# Shaping a nanobody against a YolD-like protein

The surface this nanobody covers is built mainly from strands of its target, a YolD-like protein from Bacillaceae. Hydrophobic side chains lie among polar and charged ones, and backbone groups are available for hydrogen bonding.

Target sequence: MKQLFPLHASIMVDSFDDIILDYEFSLVRLKENSIVCTYDQFVLEIQAESLHIKSMSSDRLHLHVQNLQFFNLTRKEKTV

Starting nanobody (VHH): QVQLQESGGGLVQAGGSLRLSCVASGRNLSDDIMVWFRQAPGKERKFVAAIQDSDALYAESVKGRFTISRDNAKNTVHLQMNSLKPEDTAVYYCHSEDPGTYVKYWGKGTQVTVSS

Structure prediction before any mutation:
């Protein structure tokens, strides 16, 4: 049984075109075709032929991409 | 205490131009990701443009009309707004993110009003 009020970072990928983060994130690097951000205990890197920020707030990022090329989620260096 | 202060807003006729500035105190912005947002009354705060180093991204609604830039010697980020439209009317906010510590800062905003 799950806790009554869990706080979870989630990533939704819809049809490989729309990527939604709905938890706190921080921008690390922005380029025309790629984005790197932190997301909870991870670093997320996304590369595509085209990448657009459809919306962005402090705890939500909605990206639209065309021809997703690279999606990588790597745990941040940190002790347990 | 880190503070971001926007300036350069005002009233301008459609087709006109304005140049916004965001000056930081208490922190060097040169390594930060700088973002401009805008918010019209009763609407969500929306992304306008972002810059890191010399790489810039724009919202579709402003691409080709607005240019974000930075002057690291003055610890300042600019938004050059050309071909202004009434729909650009909003409070414009400067936002910075520290890519090393993930700390985020917000300015208090500057009003831009475009009359037709």
């Amino acid at each position: 049984m799950k806790q009554l009020f869990p706080l979870h970072a989630s990533i939704m990928v819809d049809s490989f075109d729309d990527i939604i983060l709905d938890y706190e994130f921080s921008l690390v690097r922005l380029k025309e075709n790629s984005i790197v951000c932190t997301y909870d205990q991870f670093v997320l890197e996304i590369q595509a032929e085209s990448l657009h920020i459809k919306s962005m707030s402090s705890d939500r990022l909605h990206l639209h991409v065309q021809n997703l090329q690279f999606f990588n989620l790597t745990r941040k260096e940190k002790t347990v | 205490q880190v503070q971001l202060q926007e300036s350069g807003g005002g009233l301008v006729q459609a087709g006109g131009s304005l140049r916004l500035s965001c000056v930081a105190s208490g922190r060097n912005l040169s390594d930060d990701i700088m973002v401009w947002f805008r918010q019209a009354p009763g609407k969500e705060r929306k992304f306008v443009a972002a810059i890191q180093d010399s790489d810039a991204l724009y919202a579709e609604s402003v691409k080709g009309r607005f240019t974000i830039s930075r002057d690291n010697a003055k610890n300042t980020v600019h938004l050059q707004m050309n071909s202004l439209k009434p729909e650009d009317t909003a409070v414009y906010y400067c936002h910075s993110e520290d890519p090393g510590t993930y700390v985020k800062y917000w300015g208090k905003g500057t009003q831009v009003t475009v009359s037709s």

Residues are numbered sequentially along each chain, without an antibody numbering scheme. Every structure and binding outcome here is computed, not measured. Each variant is made from, and compared with, the best design so far, called the working design.

## V35K

Q: Binder Val35, in CDR1, only grazes target Met56. What does the longer, charged lysine of V35K do?

A: The mutation is predicted to be tolerated, with no clear gain, so the working design stays. Lys35 packs against target Met56 and binder Lys63 reaches target His52, while binder Lys104 stops packing on target Ser26. These shifts may cancel out.

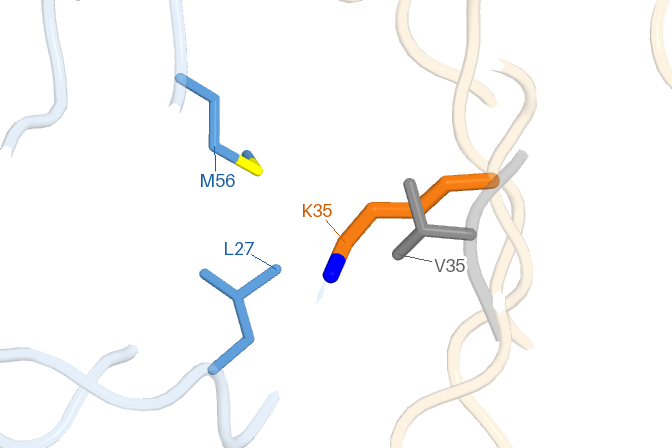
V35K near target Leu27 and Met56, with the old side chain gray, the new one orange and target residues blue. The close-ups each come from a single predicted structure, whose polar contacts are dashed; the text follows the consensus of the predictions, so the two can differ.

## E97K

Q: In CDR3, binder Glu97 lies against target Leu27 and hydrogen-bonds to its backbone. What follows when E97K reverses the charge?

A: Predicted affinity is far lower, and no reliable binding arrangement emerges. Lysine can donate hydrogen bonds but cannot accept them, so it probably cannot take over the glutamate's backbone bond.

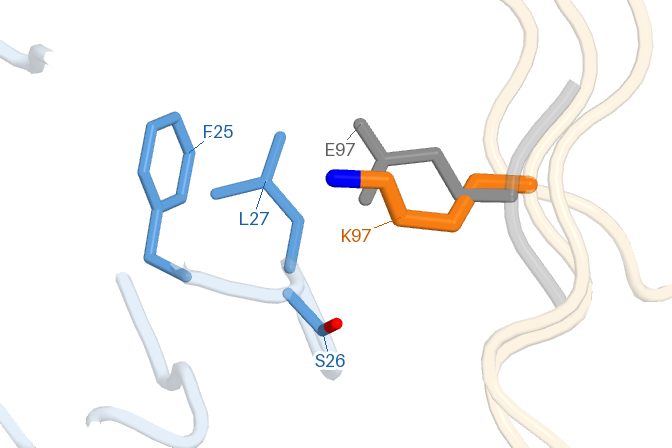
E97K beside target Phe25, Ser26 and Leu27.

## E97Q/G100I

Q: E97Q/G100I turns the same glutamate, bonded to target Leu27, into an amide. It also adds a side chain at binder Gly100, which has no lasting target contact. How does the pair fare?

A: It comes out ahead in the prediction and becomes the working design. Gln97 keeps the bond and packing with target Leu27, and Ile100 makes no consistent contact. Removing a charge from the interface may help, as may stiffening CDR3, but neither mutation can be credited alone.

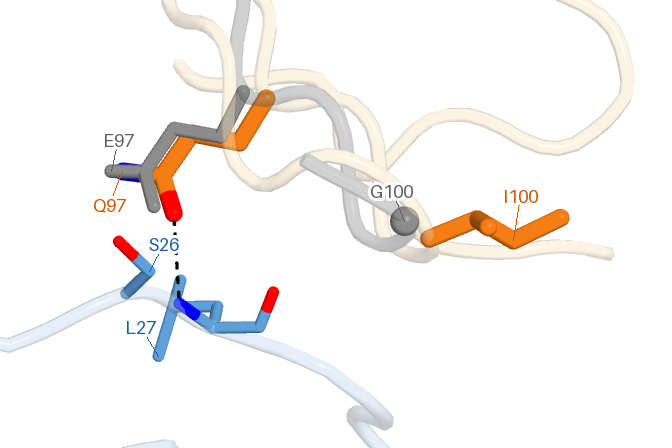
E97Q/G100I with target Ser26 and Leu27.

## I33W/P99Y

Q: Binder Ile33, in CDR1, rests on target Leu27, Val28 and Arg29, and Pro99, in CDR3, touches target Val28. What happens with the aromatic rings of I33W/P99Y?

A: The variant falls far behind in the prediction and cannot be placed on the target with confidence. Either ring could crowd the strand, and losing proline could loosen CDR3.

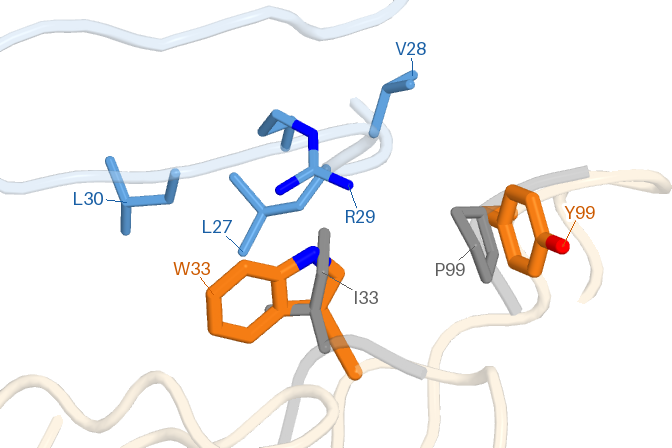
I33W/P99Y along target Leu27, Val28, Arg29 and Leu30.

## Y102N

Q: Binder Tyr102, in CDR3, covers target Ser26 and Thr38. How does the small polar side chain of Y102N compare?

A: Predicted affinity is lower. Asn102 still touches target Ser26 but no longer reaches Thr38, suggesting that the ring's breadth is useful. A new salt bridge between binder Asp55 and target Lys31 does not make up the difference.

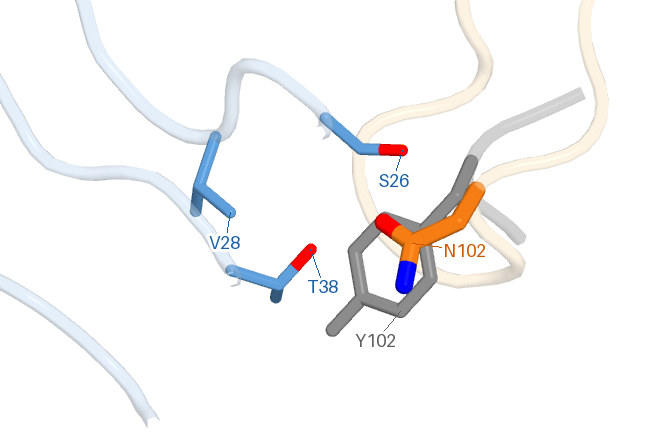
Y102N near target Ser26, Val28 and Thr38.

## A56V

Q: Binder Ala56, in CDR2, just brushes target Glu32. What comes of the extra bulk in A56V?

A: It is predicted to impair binding. Valine makes equally faint contact, and the neighbouring binder Leu57 loses its hold on target Glu32. The larger side chain may disturb the shape of CDR2.

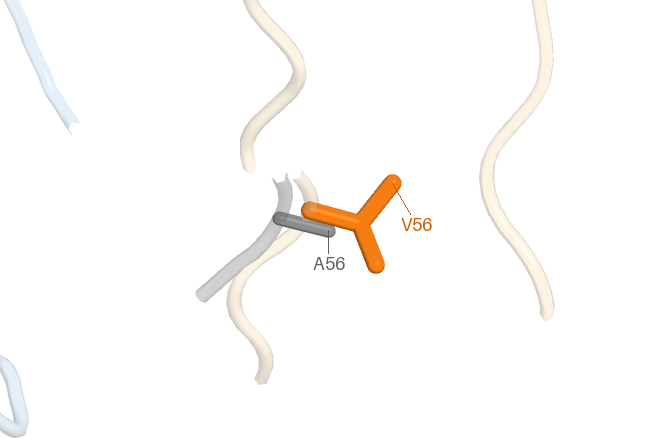
A56V, with no target residue near enough to be drawn.

## I33Y

Q: I33Y changes only binder Ile33, which sits against target Leu27, Val28 and Arg29. How does a tyrosine do there?

A: The mutation is predicted to be severely damaging, leaving no convincing model of the complex. This position by itself is therefore sensitive, probably because a large ring does not fit where the compact isoleucine meets the strand.

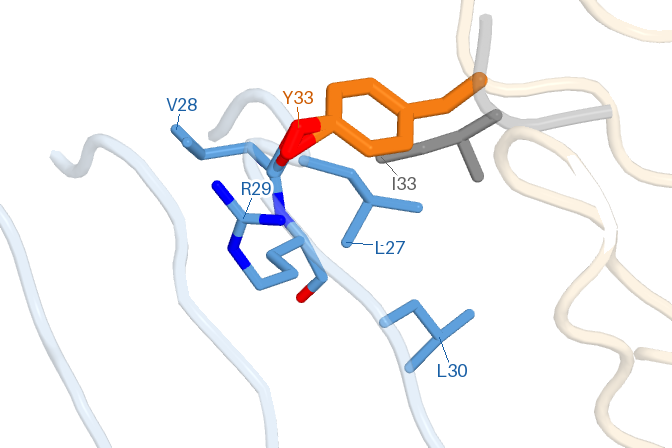
I33Y facing target Leu27, Val28, Arg29 and Leu30.

## Q52L

Q: Binder Gln52, in CDR2, hydrogen-bonds to the backbone of target Val28 and Leu30 and packs against Arg29. What is the effect of Q52L, similar in size but hydrophobic?

A: Predicted affinity drops sharply, and the binder's position becomes uncertain. Leucine's side chain cannot form hydrogen bonds, so it would likely cover the strand's polar backbone groups without giving them a partner.

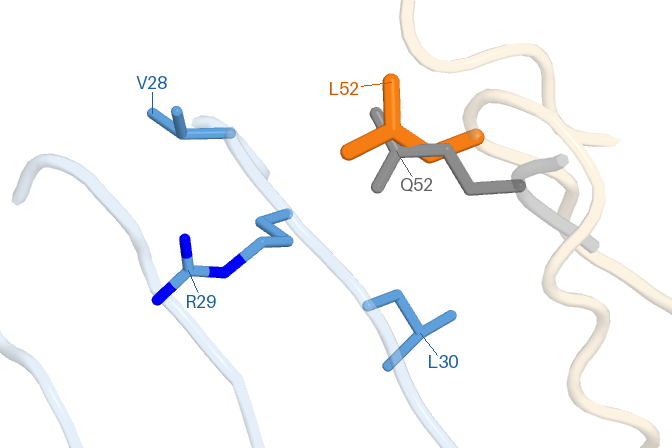
Q52L beside target Val28, Arg29 and Leu30.

## N28D/D32W

Q: Neither binder Asn28 nor Asp32, both in CDR1, touches the target consistently. What does N28D/D32W do?

A: It comes out far behind in the prediction, with no dependable placement on the target. Direct contacts do not explain this. One possibility is that the mutations reshape the loop that presents binder Ile33.

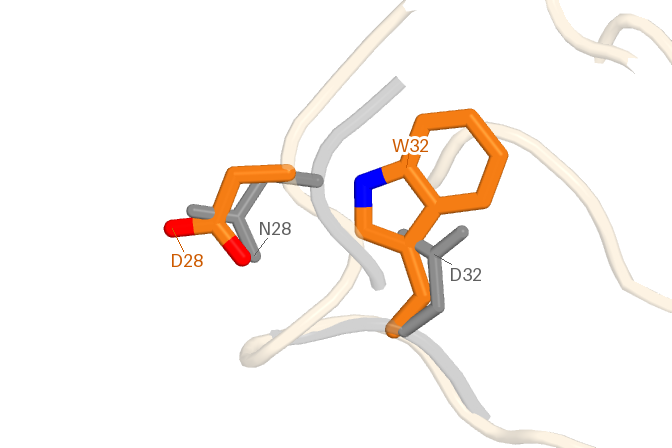
N28D/D32W laid onto the earlier design's pose, with no target residue close enough to be drawn.

## Q97L/Y102F

Q: Binder Gln97 bonds to the backbone of target Leu27, while Tyr102 lies over target Ser26 and Thr38. Q97L/Y102F removes the polar group from each. What is the result?

A: The pair is predicted to impair binding. Leu97 keeps the packing on target Leu27 but loses the hydrogen bond. Phe102 retains the tyrosine's contacts and adds target Val28, while binder Lys104 slips off target Ser26. The missing backbone bond is a plausible cause, though the mutations are not separated.

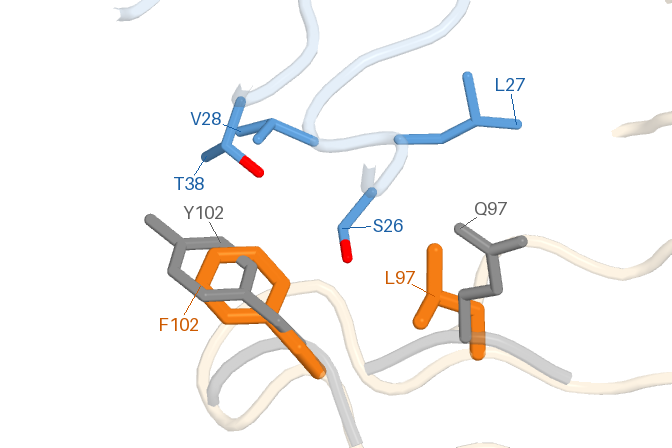
Q97L/Y102F with target Ser26, Leu27, Val28 and Thr38.

## A56N

Q: Binder Ala56 lies at the very edge of contact with target Glu32. How does the polar side chain of A56N fare?

A: This variant comes out behind in the prediction, and Asn56 finds no regular partner on the target. Since valine also does worse, small size may matter more here than polarity, although the contacts offer little explanation.

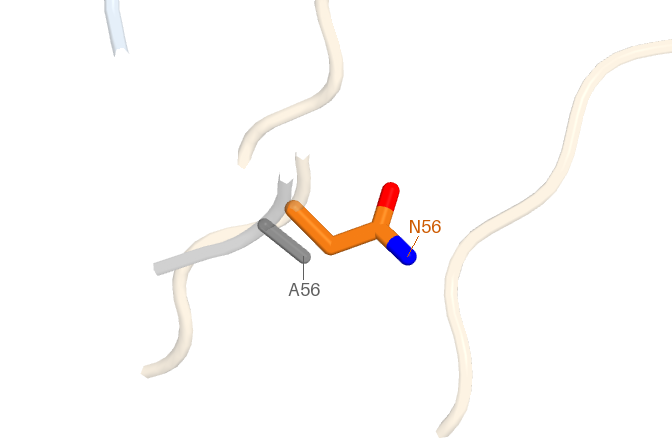
A56N, with no target residue within drawing range.

## I33L/Y102W

Q: Binder Ile33 meets target Leu27, Val28 and Arg29, and Tyr102 meets target Ser26 and Thr38. What happens when I33L/Y102W gives each a chemically related replacement?

A: Predicted affinity is much lower, and the model settles on no trustworthy complex. Leucine branches differently from isoleucine, and tryptophan is wider than tyrosine. Either change of shape could spoil the fit.

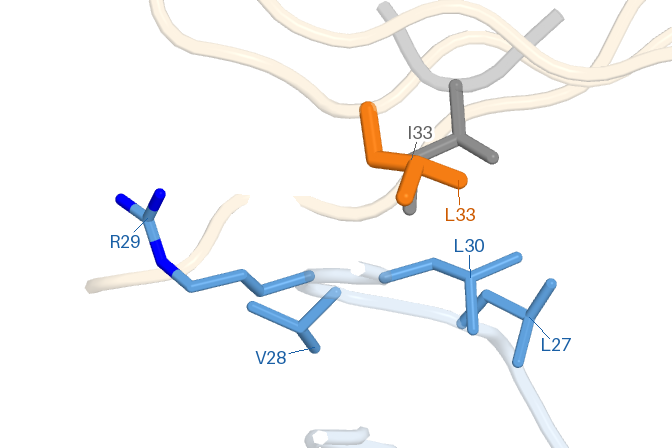
I33L against target Leu27, Val28, Arg29 and Leu30.

## Q52N/Q97K

Q: Binder Gln52 bonds to the target backbone at Val28 and Leu30, and Gln97 does so at Leu27. Q52N/Q97K shortens the first and makes the second positive. Where does that leave the design?

A: It ends up far behind in the prediction, without a reliable docked arrangement. Lysine at binder position 97 is already very unfavorable alone, so this variant says little about the asparagine.

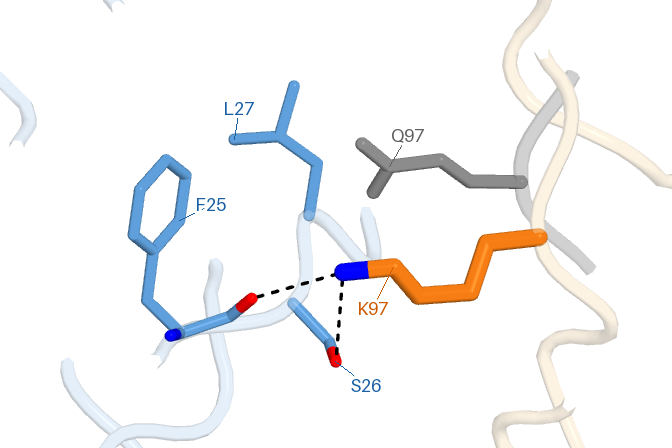
Q97K near target Phe25, Ser26 and Leu27.

## L57D/K104L

Q: Binder Leu57, in CDR2, packs against target Leu30, Glu32 and Ile53. Lys104, in CDR3, touches target Ser26 and bonds to the backbone of Phe25. What does L57D/K104L bring?

A: The combination is predicted to be highly damaging, and no clear binding geometry remains. Aspartate would put a negative charge beside target Glu32 and hydrophobic side chains, while leucine would give up the lysine's hydrogen bond. Either or both could be responsible.

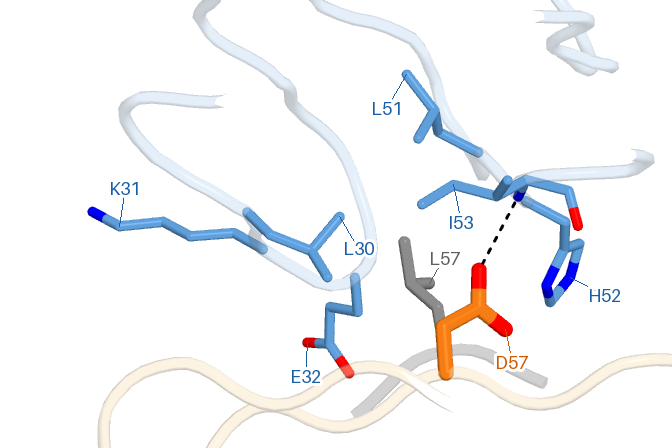
L57D among target Leu30, Lys31, Glu32, Leu51, His52 and Ile53.

## P99E

Q: Binder Pro99 sits against target Val28. How does the flexible, charged glutamate of P99E compare?

A: It is predicted to impair binding greatly. Glu99 makes no lasting contact, and binder Leu57 leaves target Ile53. New contacts do not compensate: binder Asp55 forms a salt bridge with target Lys31, Gln97 touches target Ser26, and Lys104 bonds to the backbone of target Ser58. Proline probably supplies both a nonpolar partner for the valine and a restraint on CDR3.

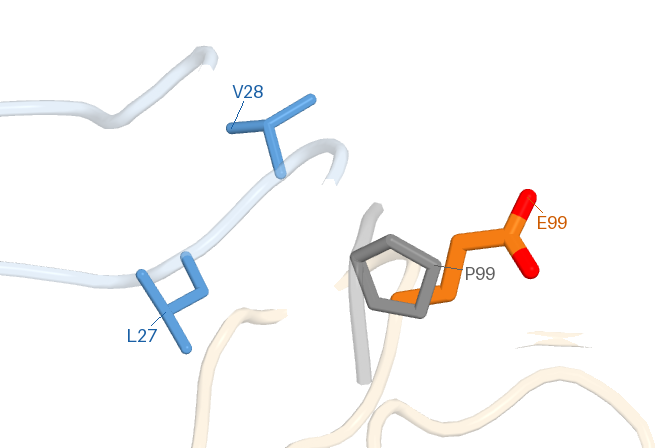
P99E next to target Leu27 and Val28.

## I33V/P99L

Q: Binder Ile33 packs on target Leu27, Val28 and Arg29, and Pro99 on target Val28. I33V/P99L keeps both positions aliphatic. What is the outcome?

A: Predicted affinity is far lower. Both new residues keep the old contacts, and Val33 adds target Leu30. However, binder Gln97 trades its bond and packing with target Leu27 for Ser26, and Leu57 loses target Glu32. A subtle shift along the strand may be the cost, though it cannot be assigned to either mutation.

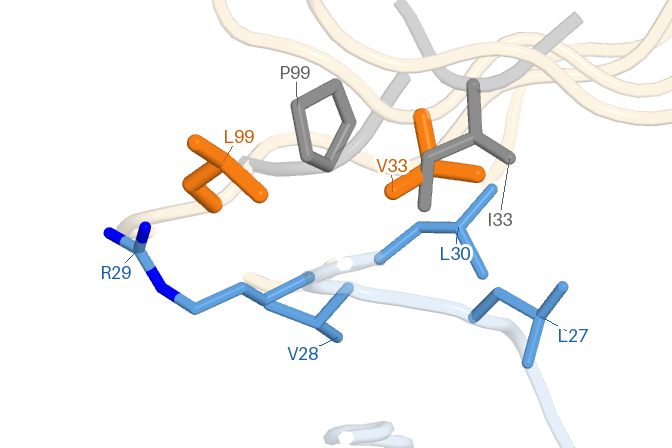
I33V/P99L along target Leu27, Val28, Arg29 and Leu30.

## Q52N

Q: Binder Gln52 touches target Arg29 and bridges the backbone of Val28 and Leu30. Q52N alone keeps the amide on a side chain one carbon shorter. How does it do?

A: It comes out far behind in the prediction. Asn52 bonds to and packs on target Leu30 but loses Val28 and Arg29. Binder Pro99 also leaves target Val28, while Leu57 picks up target Lys31. Taken with Q52L, this suggests that the position needs both glutamine's amide and its reach.

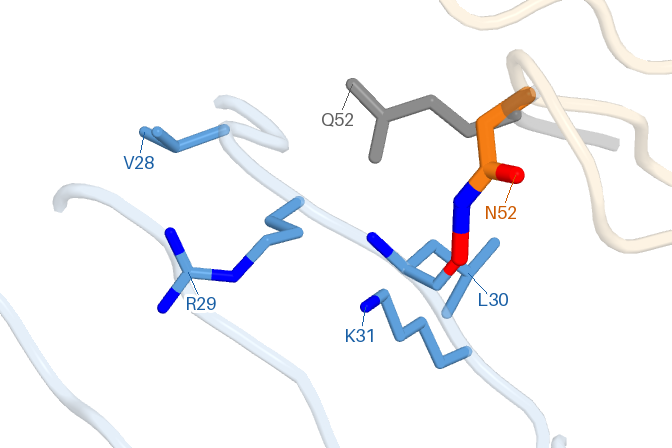
Q52N beside target Val28, Arg29, Leu30 and Lys31.

## L57H

Q: Binder Leu57 lies among target Leu30, Glu32 and Ile53. What happens when L57H puts a polar ring there?

A: The mutation is predicted to be advantageous and joins the working design. His57 keeps the leucine's contacts, adds target Leu51 and hydrogen-bonds to the backbone of target Lys31. Histidine probably suits this spot because it can pack and bond at once. Binder Gln52 loses its bond to target Val28, so that particular bond seems dispensable.

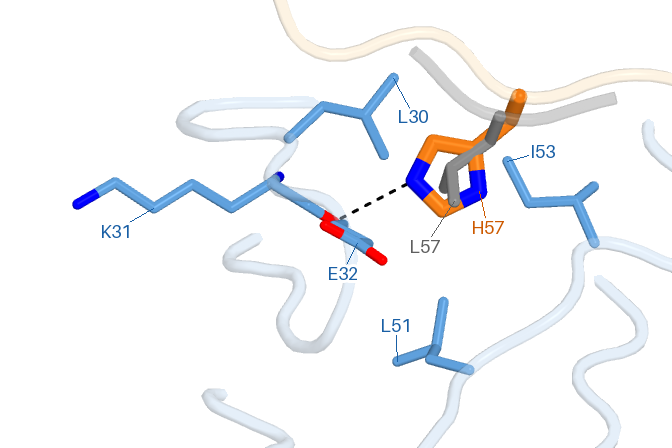
L57H among target Leu30, Lys31, Glu32, Leu51 and Ile53.

## L29V

Q: Binder Leu29, in CDR1, has no persistent contact with the target. What does trimming it with L29V do?

A: Predicted affinity is essentially unchanged, and the working design stays as it is. Val29 also remains out of contact, and the loop apparently accommodates the smaller hydrophobic residue.

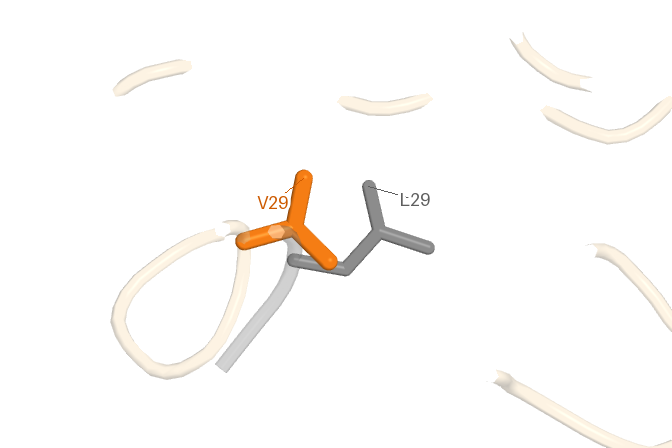
L29V, with no target residue close enough to appear.

## The final design

The best design overall carries L57H/E97Q/G100I. It comes out far ahead of the starting nanobody in the prediction, and its modelled interface is moderately confident.

Final sequence: QVQLQESGGGLVQAGGSLRLSCVASGRNLSDDIMVWFRQAPGKERKFVAAIQDSDAHYAESVKGRFTISRDNAKNTVHLQMNSLKPEDTAVYYCHSQDPITYVKYWGKGTQVTVSS

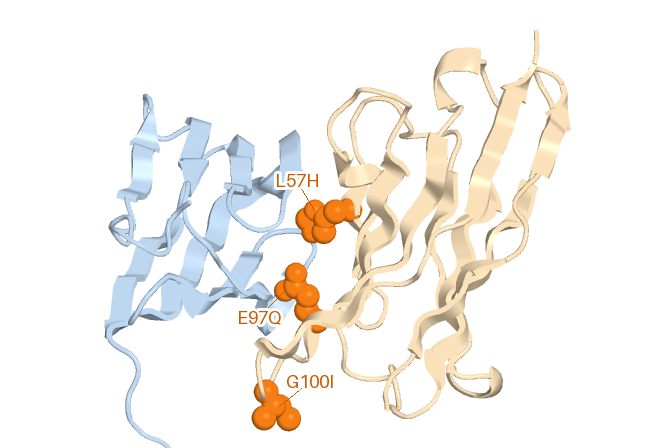
The final complex, with the target pale blue, the binder pale orange and side chains that differ from the start as orange spheres.

## What this target wants from a binder

The predictions favor a binder that combines backbone hydrogen bonds with close packing along the target stretch from Phe25 to Glu32. Binder position 52 does best with glutamine, bonding to target Leu30. Position 97 suits a side chain that can accept a hydrogen bond at target Leu27, with glutamine in the best design. At position 57, histidine bonds to target Lys31 while packing against Leu30, Leu51 and Ile53. Binder Lys104 also bonds to target Phe25, though its value is not tested alone.

For packing, the predictions favor compact Ile33 against the strand, Pro99 on target Val28, and the ring of Tyr102 across target Ser26 and Thr38. Binder framework residues Phe37 and Phe47 cover target Met56 in the model but are never varied.

The predictions argue against a large ring at binder position 33, a shorter or nonpolar residue at 52, lysine at 97, glutamate at 99 and a small polar residue at 102. They also discourage enlarging binder Ala56, even though it hardly meets the target.